Target, a DUF4176 domain-containing protein from Eubacteriales (possibly one domain of it): MVKYLPIGTIVLLKNTKKRLMIYGRKETHLESKQVFDYIGCLFPEGYIDDDFVFFFNEDQIGKVTHMGLNDPEDEAFISEYLNTDNAAAFK

Starting nanobody: QVQLVESGGGSVQAGGSLRLSCVASGDLSSISYMGWFRQAPGKEREGVAALNVDDGSTYYADSVKGRFTVSLDNAKNTVYLQMNSLKPEDTALYYCAAWDTFGDDKVIGKPLMYWGQGTQVTVSA

Co-folded model of the target and the binder:
Amino acid sequence: MVKYLPIGTIVLLKNTKKRLMIYGRKETHLESKQVFDYIGCLFPEGYIDDDFVFFFNEDQIGKVTHMGLNDPEDEAFISEYLNTDNAAAFK
Amino acid sequence: QVQLVESGGGSVQAGGSLRLSCVASGDLSSISYMGWFRQAPGKEREGVAALNVDDGSTYYADSVKGRFTVSLDNAKNTVYLQMNSLKPEDTALYYCAAWDTFGDDKVIGKPLMYWGQGTQVTVSA
Repeated sequence: MVKYLPIGTIVLLKNTKKRLMIYGRKETHLESKQVFDYIGCLFPEGYIDDDFVFFFNEDQIGKVTHMGLNDPEDEAFISEYLNTDNAAAFK
Repeated sequence: QVQLVESGGGSVQAGGSLRLSCVASGDLSSISYMGWFRQAPGKEREGVAALNVDDGSTYYADSVKGRFTVSLDNAKNTVYLQMNSLKPEDTALYYCAAWDTFGDDKVIGKPLMYWGQGTQVTVSA
């Protein structure tokens, strides 16, 4: 099972009806200081402004309605930056 | 998109009643709640009453409990606010709203809310 869904994946969160599109992964929400699995925007509206940006985790996804592009470049990005500590992140 | 059109506002004496209507049109497939907000001059917009369109559960601000009733006619896509025992402090511009649920407390973000144009309610002492 892929730990991170691809960018462009469209989801419904549990108990919601409005679709979101994932456009970021493993992101820190500065005010709460929490790291979230995903950032999403409204679908099909896209990014409107920072009020309509959604931080959520894998366990809050109810349904995947469209899977984004996962190719060798995305697999390398996931492996190098999302699923492991990267030594470059310390310098 | 969702379009909301309110009607039924007006002027009444304290103790009177009014019934507001809000007709919803457009793509309602992403809407889980409909309800009413109000804004009095110099005050913040506040929630008055809400209804879950799927299970019919209703929610009221403390200041209107027992006096106001929200209801939905699914056949007409119309939400109503029955306002009884009106007080001068109920004077405000009343807005119909439609939105999806806010989700789990752990989700950070604001859902897109759709608003009507507002209808004025004026209650004379």

The site includes the target's loop from Lys14 to Lys18, a stretch from Asp51 to Phe56 that runs from loop into strand, the strand residues Leu13, His29, Phe36 and Leu42, and the helical Gln60. Numbering is sequential along each chain, not by an antibody scheme, and residues belong to the nanobody unless marked as the target's.

Every structure and binding outcome here comes from computation, not experiment. Each candidate is built from the current lead, initially the starting nanobody, and compared with it.

## Candidate 1

Q: What does changing Val107 to Phe in CDR3 do?

A: The predicted effect is strongly negative. Val107 rests against the target's Leu13, Phe56 and Gln60, whereas the Phe version has no reliable pose. An aromatic ring is probably too bulky for this largely hydrophobic spot.

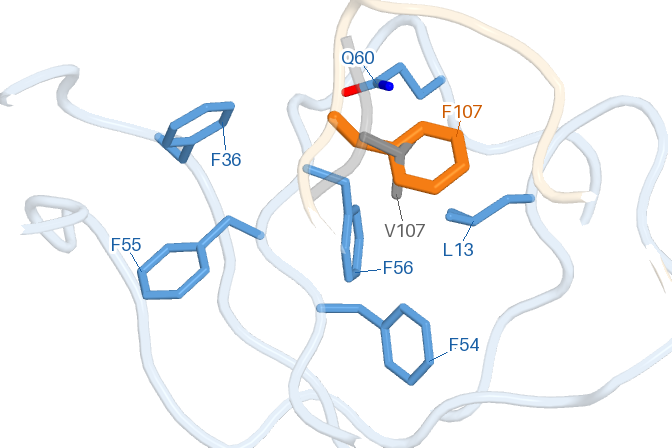
Val107 to Phe near target Leu13, Phe56 and Gln60, with the old side chain gray, the new one orange and target residues blue. The close-ups each come from a single predicted structure, whose polar contacts are dashed; the text follows the consensus of the predictions, so the two can differ.

## Candidate 2

Q: How do Asp100 to Phe and Ile108 to Lys, both in CDR3, fare together?

A: Their predicted effect is negative. Asp100 lies against the target's Thr16, Lys17 and Lys18 and hydrogen-bonds to the backbone of both lysines. Phe cannot make those bonds and instead meets the target's Lys18 and Leu42. Lys108 keeps Ile's contacts with the target's His29, Phe36 and Phe55, including the backbone bond to Phe55, but brings a charge to an aromatic surface. Either change could be costly.

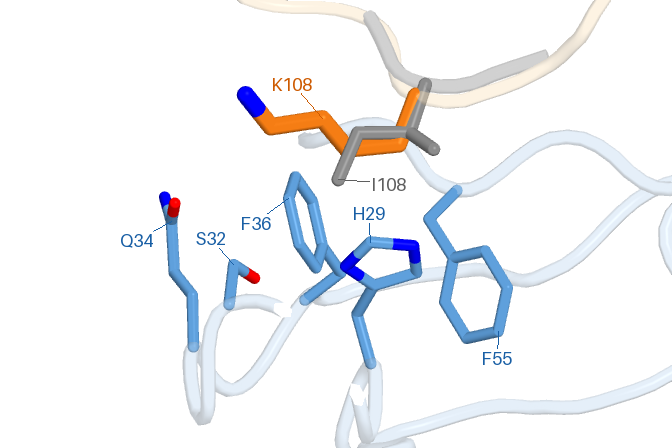
Ile108 to Lys beside target His29, Phe36 and Phe55.

## Candidate 3

Q: What follows from Gly109 to Val in CDR3?

A: A large negative effect is predicted. Gly109 only grazes the target's Val53 and Phe54, yet with Val the complex cannot be modelled with confidence. Glycine may supply a tight fit or a backbone shape that a branched residue cannot.

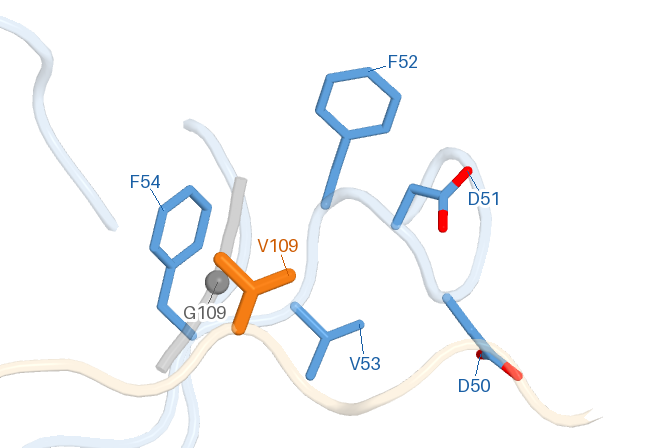
Gly109 to Val near target Val53 and Phe54.

## Candidate 4

Q: What happens with Ser32 to Asn and Tyr33 to Thr in CDR1?

A: The predicted effect is positive, and this becomes the current lead. Asn32 keeps Ser's contact with the target's Lys17 and adds a hydrogen bond to the backbone of the target's Asn15, plausibly because its amide reaches farther. Neither Tyr33 nor Thr33 touches the target consistently. The new bond is an attractive explanation, but the changes are not tested separately.

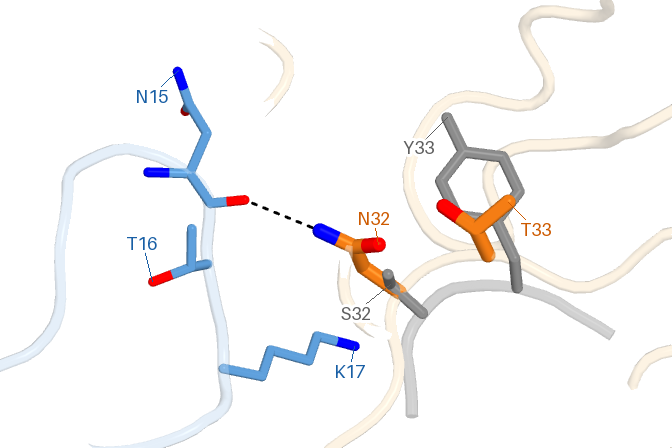
Ser32 to Asn and Tyr33 to Thr, with target Asn15, Thr16 and Lys17.

## Candidate 5

Q: How does CDR1 respond to Ser30 to Asn with Ile31 to Gly?

A: The pair has a strongly negative predicted effect. In the lead, Ser30 brushes the target's Lys17 and Lys18, and the backbone of Ile31 hydrogen-bonds to that Lys17. The candidate has no dependable pose. Glycine could in principle make the same bond, but its flexibility may unsettle the loop.

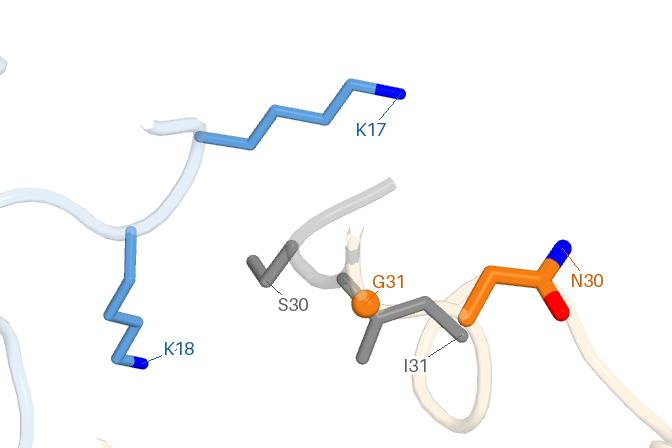
Ser30 to Asn and Ile31 to Gly, laid onto the earlier pose beside target Lys17 and Lys18.

## Candidate 6

Q: What comes of Asn32 to Leu in CDR1 with Gly109 to Met in CDR3?

A: The prediction is sharply negative, with no trustworthy pose. Leu lacks the amide with which Asn32 bonds to the backbone of the target's Asn15. Met adds bulk where Gly109 skims the target's Asp51, Val53 and Phe54. Given candidate 3, losing the glycine might be enough.

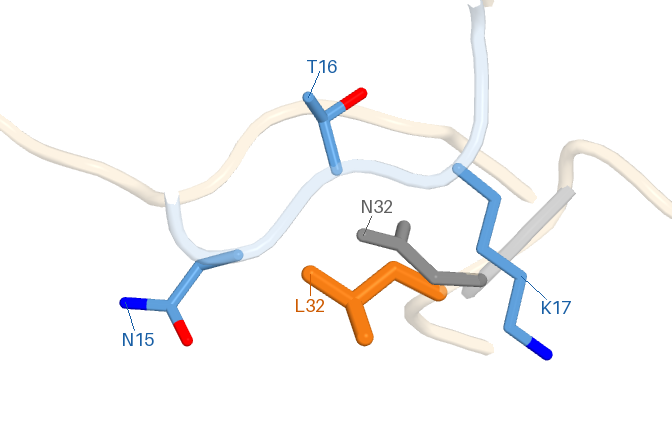
Asn32 to Leu beside target Asn15, Thr16 and Lys17.

## Candidate 7

Q: What about Ser30 to Asn in CDR1 with Thr101 to Asp in CDR3?

A: Here the predicted effect is positive, and both changes enter the current lead. Asn30 settles against the target's Lys18, which Ser only brushed. Asp101, like Thr, makes faint contact with the target's Asn15 and Thr16, though its charge may suit this lysine-rich loop. Neither can be credited alone. Since Asn30 is tolerated here, Gly31 is the likelier cause of candidate 5's result.

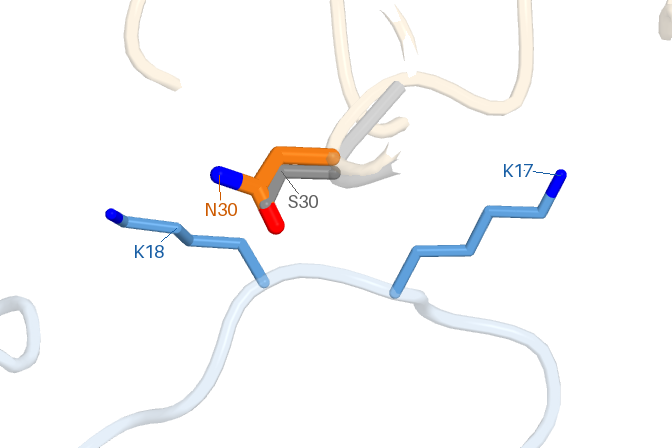
Ser30 to Asn beside target Lys17 and Lys18.

## Candidate 8

Q: Does changing Asp104 to Thr in CDR3 matter?

A: It has a positive predicted effect and is carried into the current lead. Both Asp and Thr only graze the target's Gln60, so the visible differences lie nearby. Lys106 now leans on that Gln60, and Val107 regains a contact with the target's Phe56 seen in the starting design. The neutral, branched Thr may help seat this part of the loop.

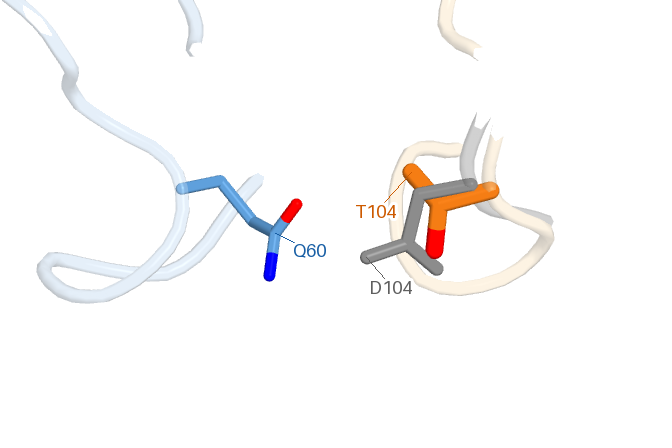
Asp104 to Thr near target Gln60.

## Candidate 9

Q: What results from Asp100 to Trp with Gly109 to Asp, both in CDR3?

A: The predicted effect is heavily negative, and no convincing pose emerges. Trp removes the carboxylate that bonds to the backbone of the target's Lys17 and Lys18. Asp109 puts a charged side chain by the target's hydrophobic Val53 and Phe54. Either could account for the loss.

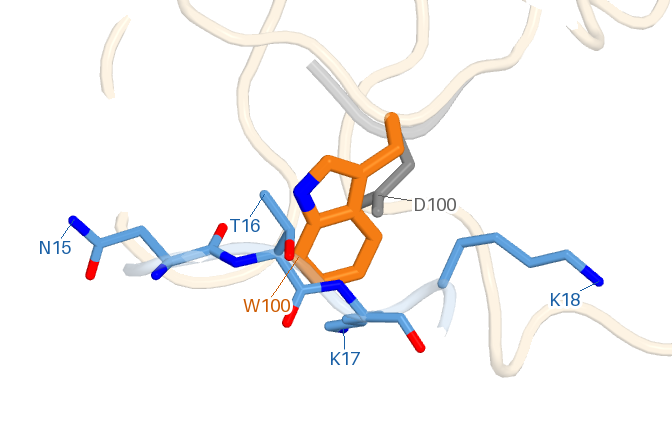
Asp100 to Trp, laid onto the earlier pose beside target Asn15 to Lys18.

## Candidate 10

Q: How does Asp54 to Glu in CDR2 combine with Asp100 to Ser in CDR3?

A: Together they give a large negative predicted effect and an uncertain pose. Asp54 forms a salt bridge with the target's Lys17, and Glu keeps the charge but lengthens the reach. Ser100 is shorter than Asp and uncharged, so it may miss the backbone of the target's Lys17 and Lys18. This pair cannot show which matters more.

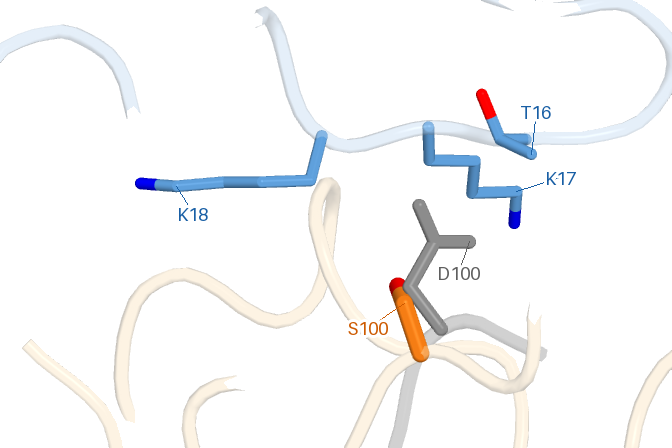
Asp100 to Ser beside target Thr16, Lys17 and Lys18.

## Candidate 11

Q: What is the effect of Ser29 to Asn in CDR1 with Thr104 to Glu in CDR3?

A: It is predicted to be strongly negative. Asn29 grazes the target's Lys17 just as Ser does, while Glu104 loses Thr's faint contact with the target's Gln60. Larger shifts appear elsewhere. Phe102 gains contacts with the target's Lys18, Leu20 and Leu42, while the target's Lys17 loses its bond to Ile31 and its packing with Asn32 and Asp100. The new contacts apparently do not compensate.

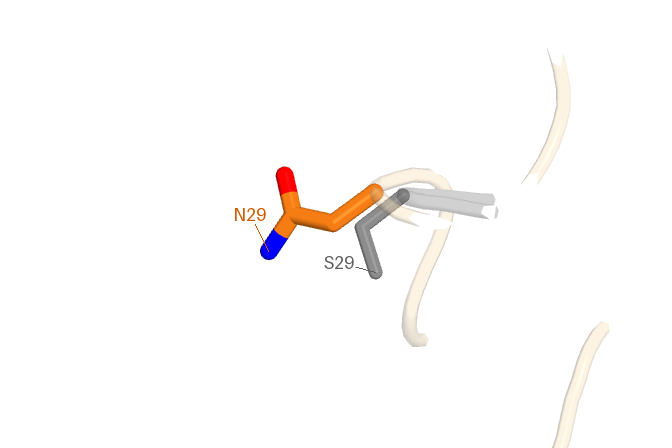
Ser29 to Asn, with no target residue close enough to be drawn.

## Candidate 12

Q: Where do Ser29 to Ile in CDR1 and Gly109 to Leu in CDR3 take the design?

A: The predicted effect is steeply negative, and the pose is unresolved. Ser29 has only a glancing contact with the target's Lys17. Leu, like the other replacements for Gly109, adds a side chain by the target's Val53 and Phe54. That is the likelier cause, though Ile29 may contribute.

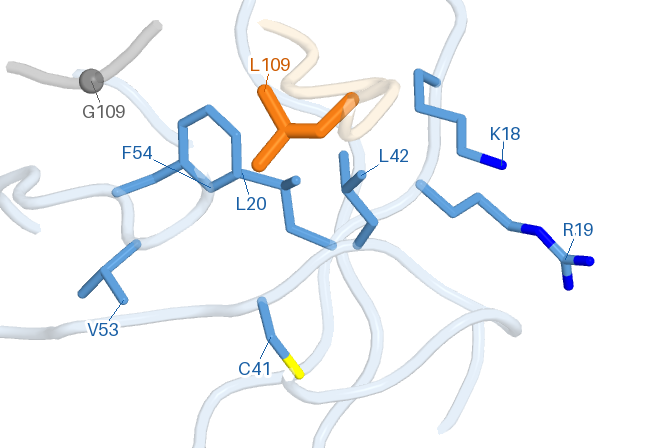
Gly109 to Leu, laid onto the earlier pose near target Leu42, Val53 and Phe54.

## Candidate 13

Q: What does Asp100 to Ser in CDR3 do alone?

A: Its predicted effect is strongly negative, with no reliable pose. A carboxylate is well suited to accepting hydrogen bonds from the backbone of the target's Lys17 and Lys18, and a short hydroxyl seems a poor substitute. Phe100 does retain a pose in candidate 2, perhaps through its own packing. Ser100 could explain candidate 10, leaving Glu54 unjudged.

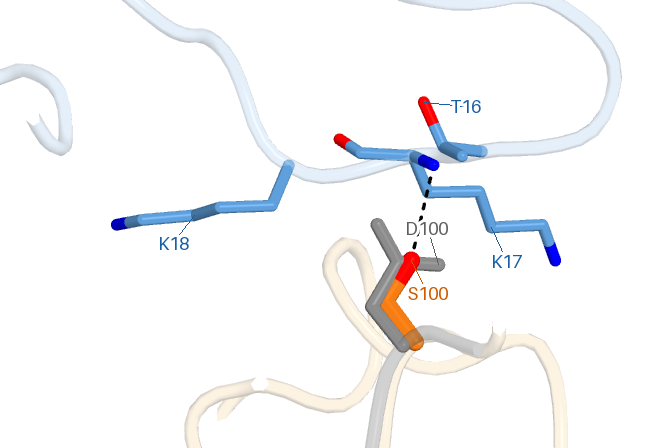
Asp100 to Ser with target Thr16, Lys17 and Lys18.

## Candidate 14

Q: How do Asn32 to Arg in CDR1 and Asp54 to Gly in CDR2 turn out?

A: A large negative effect is computed, and the nanobody cannot be placed with confidence. Gly54 removes the salt-bridge partner of the target's Lys17. Arg32 puts a long, positive side chain near that lysine, replacing the amide that bonds to the target's Asn15. Both plausibly hurt.

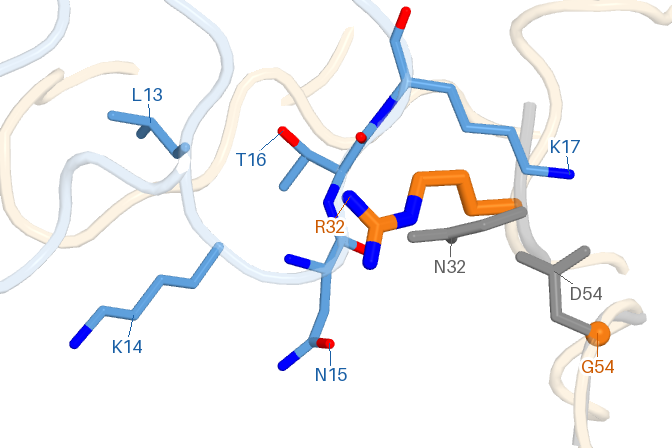
Asn32 to Arg and Asp54 to Gly, laid onto the earlier pose beside target Leu13 to Lys17.

## Candidate 15

Q: What happens when Asn30 to Tyr in CDR1 accompanies Val107 to Ser in CDR3?

A: The predicted effect is strongly negative. Tyr30 still meets the target's Lys18. Ser107, however, leaves Val's place on the target's Leu13, Phe56 and Gln60 for its His29 and Phe36, and bonds to the backbone of its Phe55, much as Ile108 does in the lead. Lys106 loses the target's Gln60, and Phe102 gains the target's Thr16. CDR3 appears to slip by a residue, perhaps for want of Val's hydrophobic anchor, although Tyr30 cannot be cleared.

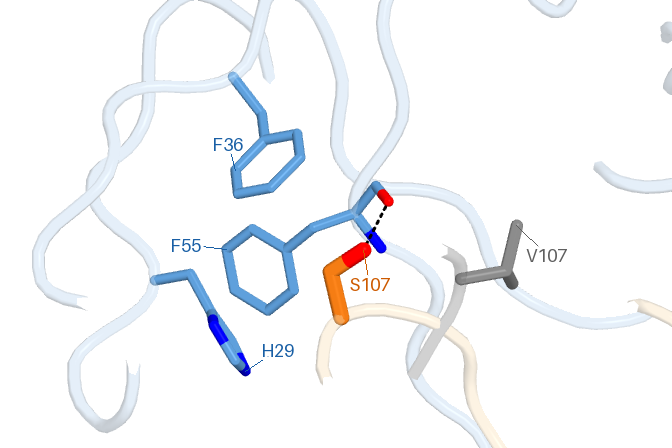
Val107 to Ser beside target His29, Phe36 and Phe55, with the old binder laid onto the new pose.

## Candidate 16

Q: What does Asp101 to Leu in CDR3 bring?

A: It brings a large negative predicted effect and no credible pose. Asp101 only skims the target's Asn15 and Thr16, so its contacts do not explain this. Both Thr and Asp are tolerated, suggesting that the loop needs a small polar residue here.

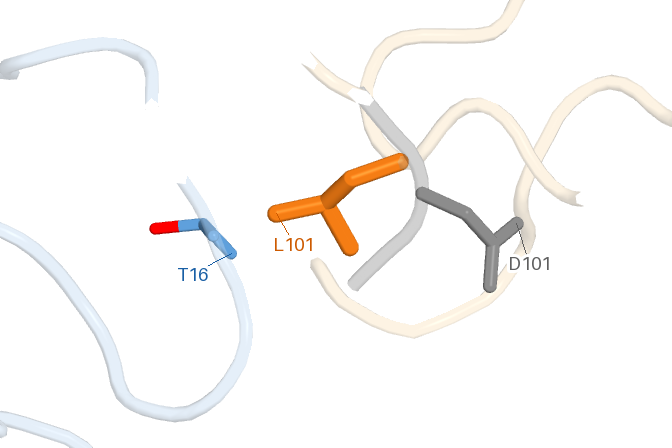
Asp101 to Leu near target Thr16.

## Candidate 17

Q: How does Thr104 to Glu in CDR3 fare by itself?

A: The prediction is strongly negative. Glu104 has no steady contact, whereas Thr grazes the target's Gln60. Phe102 leaves the target's Leu13 for its Lys18, Leu20 and Leu42, and the target's Lys17 loses the Ile31 bond and the Asp100 packing. Glu104 thus reproduces most of candidate 11's rearrangement. Earlier leads carry Asp here, so Glu's length may matter more than its charge.

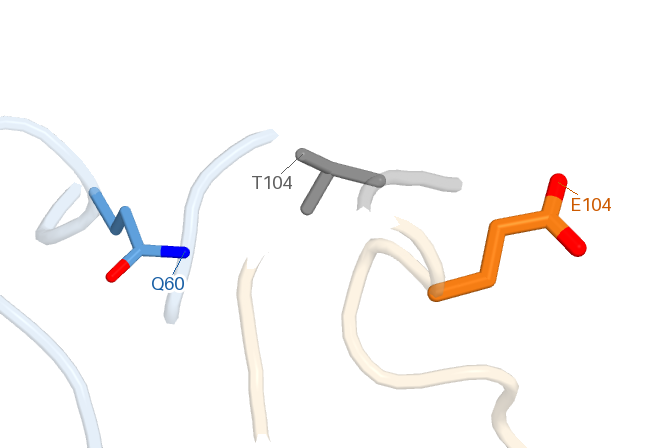
Thr104 to Glu with target Gln60.

## The overall best design

Candidate 8 is the best design, with a confidently modelled interface and a large positive predicted effect relative to the start. It carries Ser30 to Asn, Ser32 to Asn, Tyr33 to Thr, Thr101 to Asp and Asp104 to Thr.

Final sequence: QVQLVESGGGSVQAGGSLRLSCVASGDLSNINTMGWFRQAPGKEREGVAALNVDDGSTYYADSVKGRFTVSLDNAKNTVYLQMNSLKPEDTALYYCAAWDDFGTDKVIGKPLMYWGQGTQVTVSA

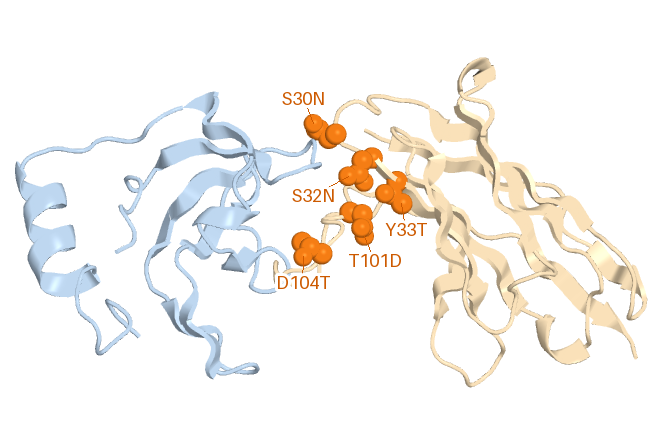
The final complex, with the target pale blue, the nanobody pale orange and side chains that differ from the start as orange spheres.

## What this target wants

At the target's Asn15 to Lys18 loop, the predictions favor compact polar partners. Asp100 bonds to the loop's backbone, Asp54 pairs with the target's Lys17, and the backbone of Ile31 bonds to that same lysine. Asn30 and Asn32 complete this patch, though neither is tested alone.

Along the target's strands, they favor hydrophobic side chains of fitting size. Val107 sits on the target's Leu13 and Phe56, Phe102 on its Leu13 and Phe54, and Ile108 on its His29 and Phe36 while pairing with the backbone of its Phe55. At the edges, Lys106 meets the target's Gln60, Lys110 forms a salt bridge with its Asp51, and Leu112 rests on its Phe52.

Positions with little contact also count: the predictions favor Gly at 109, Thr at 104 and a small polar residue at 101. They disfavor replacing Asp100, putting any tested side chain at 109, Phe and probably Ser at 107, Leu at 101, Glu at 104 and probably Gly at 31.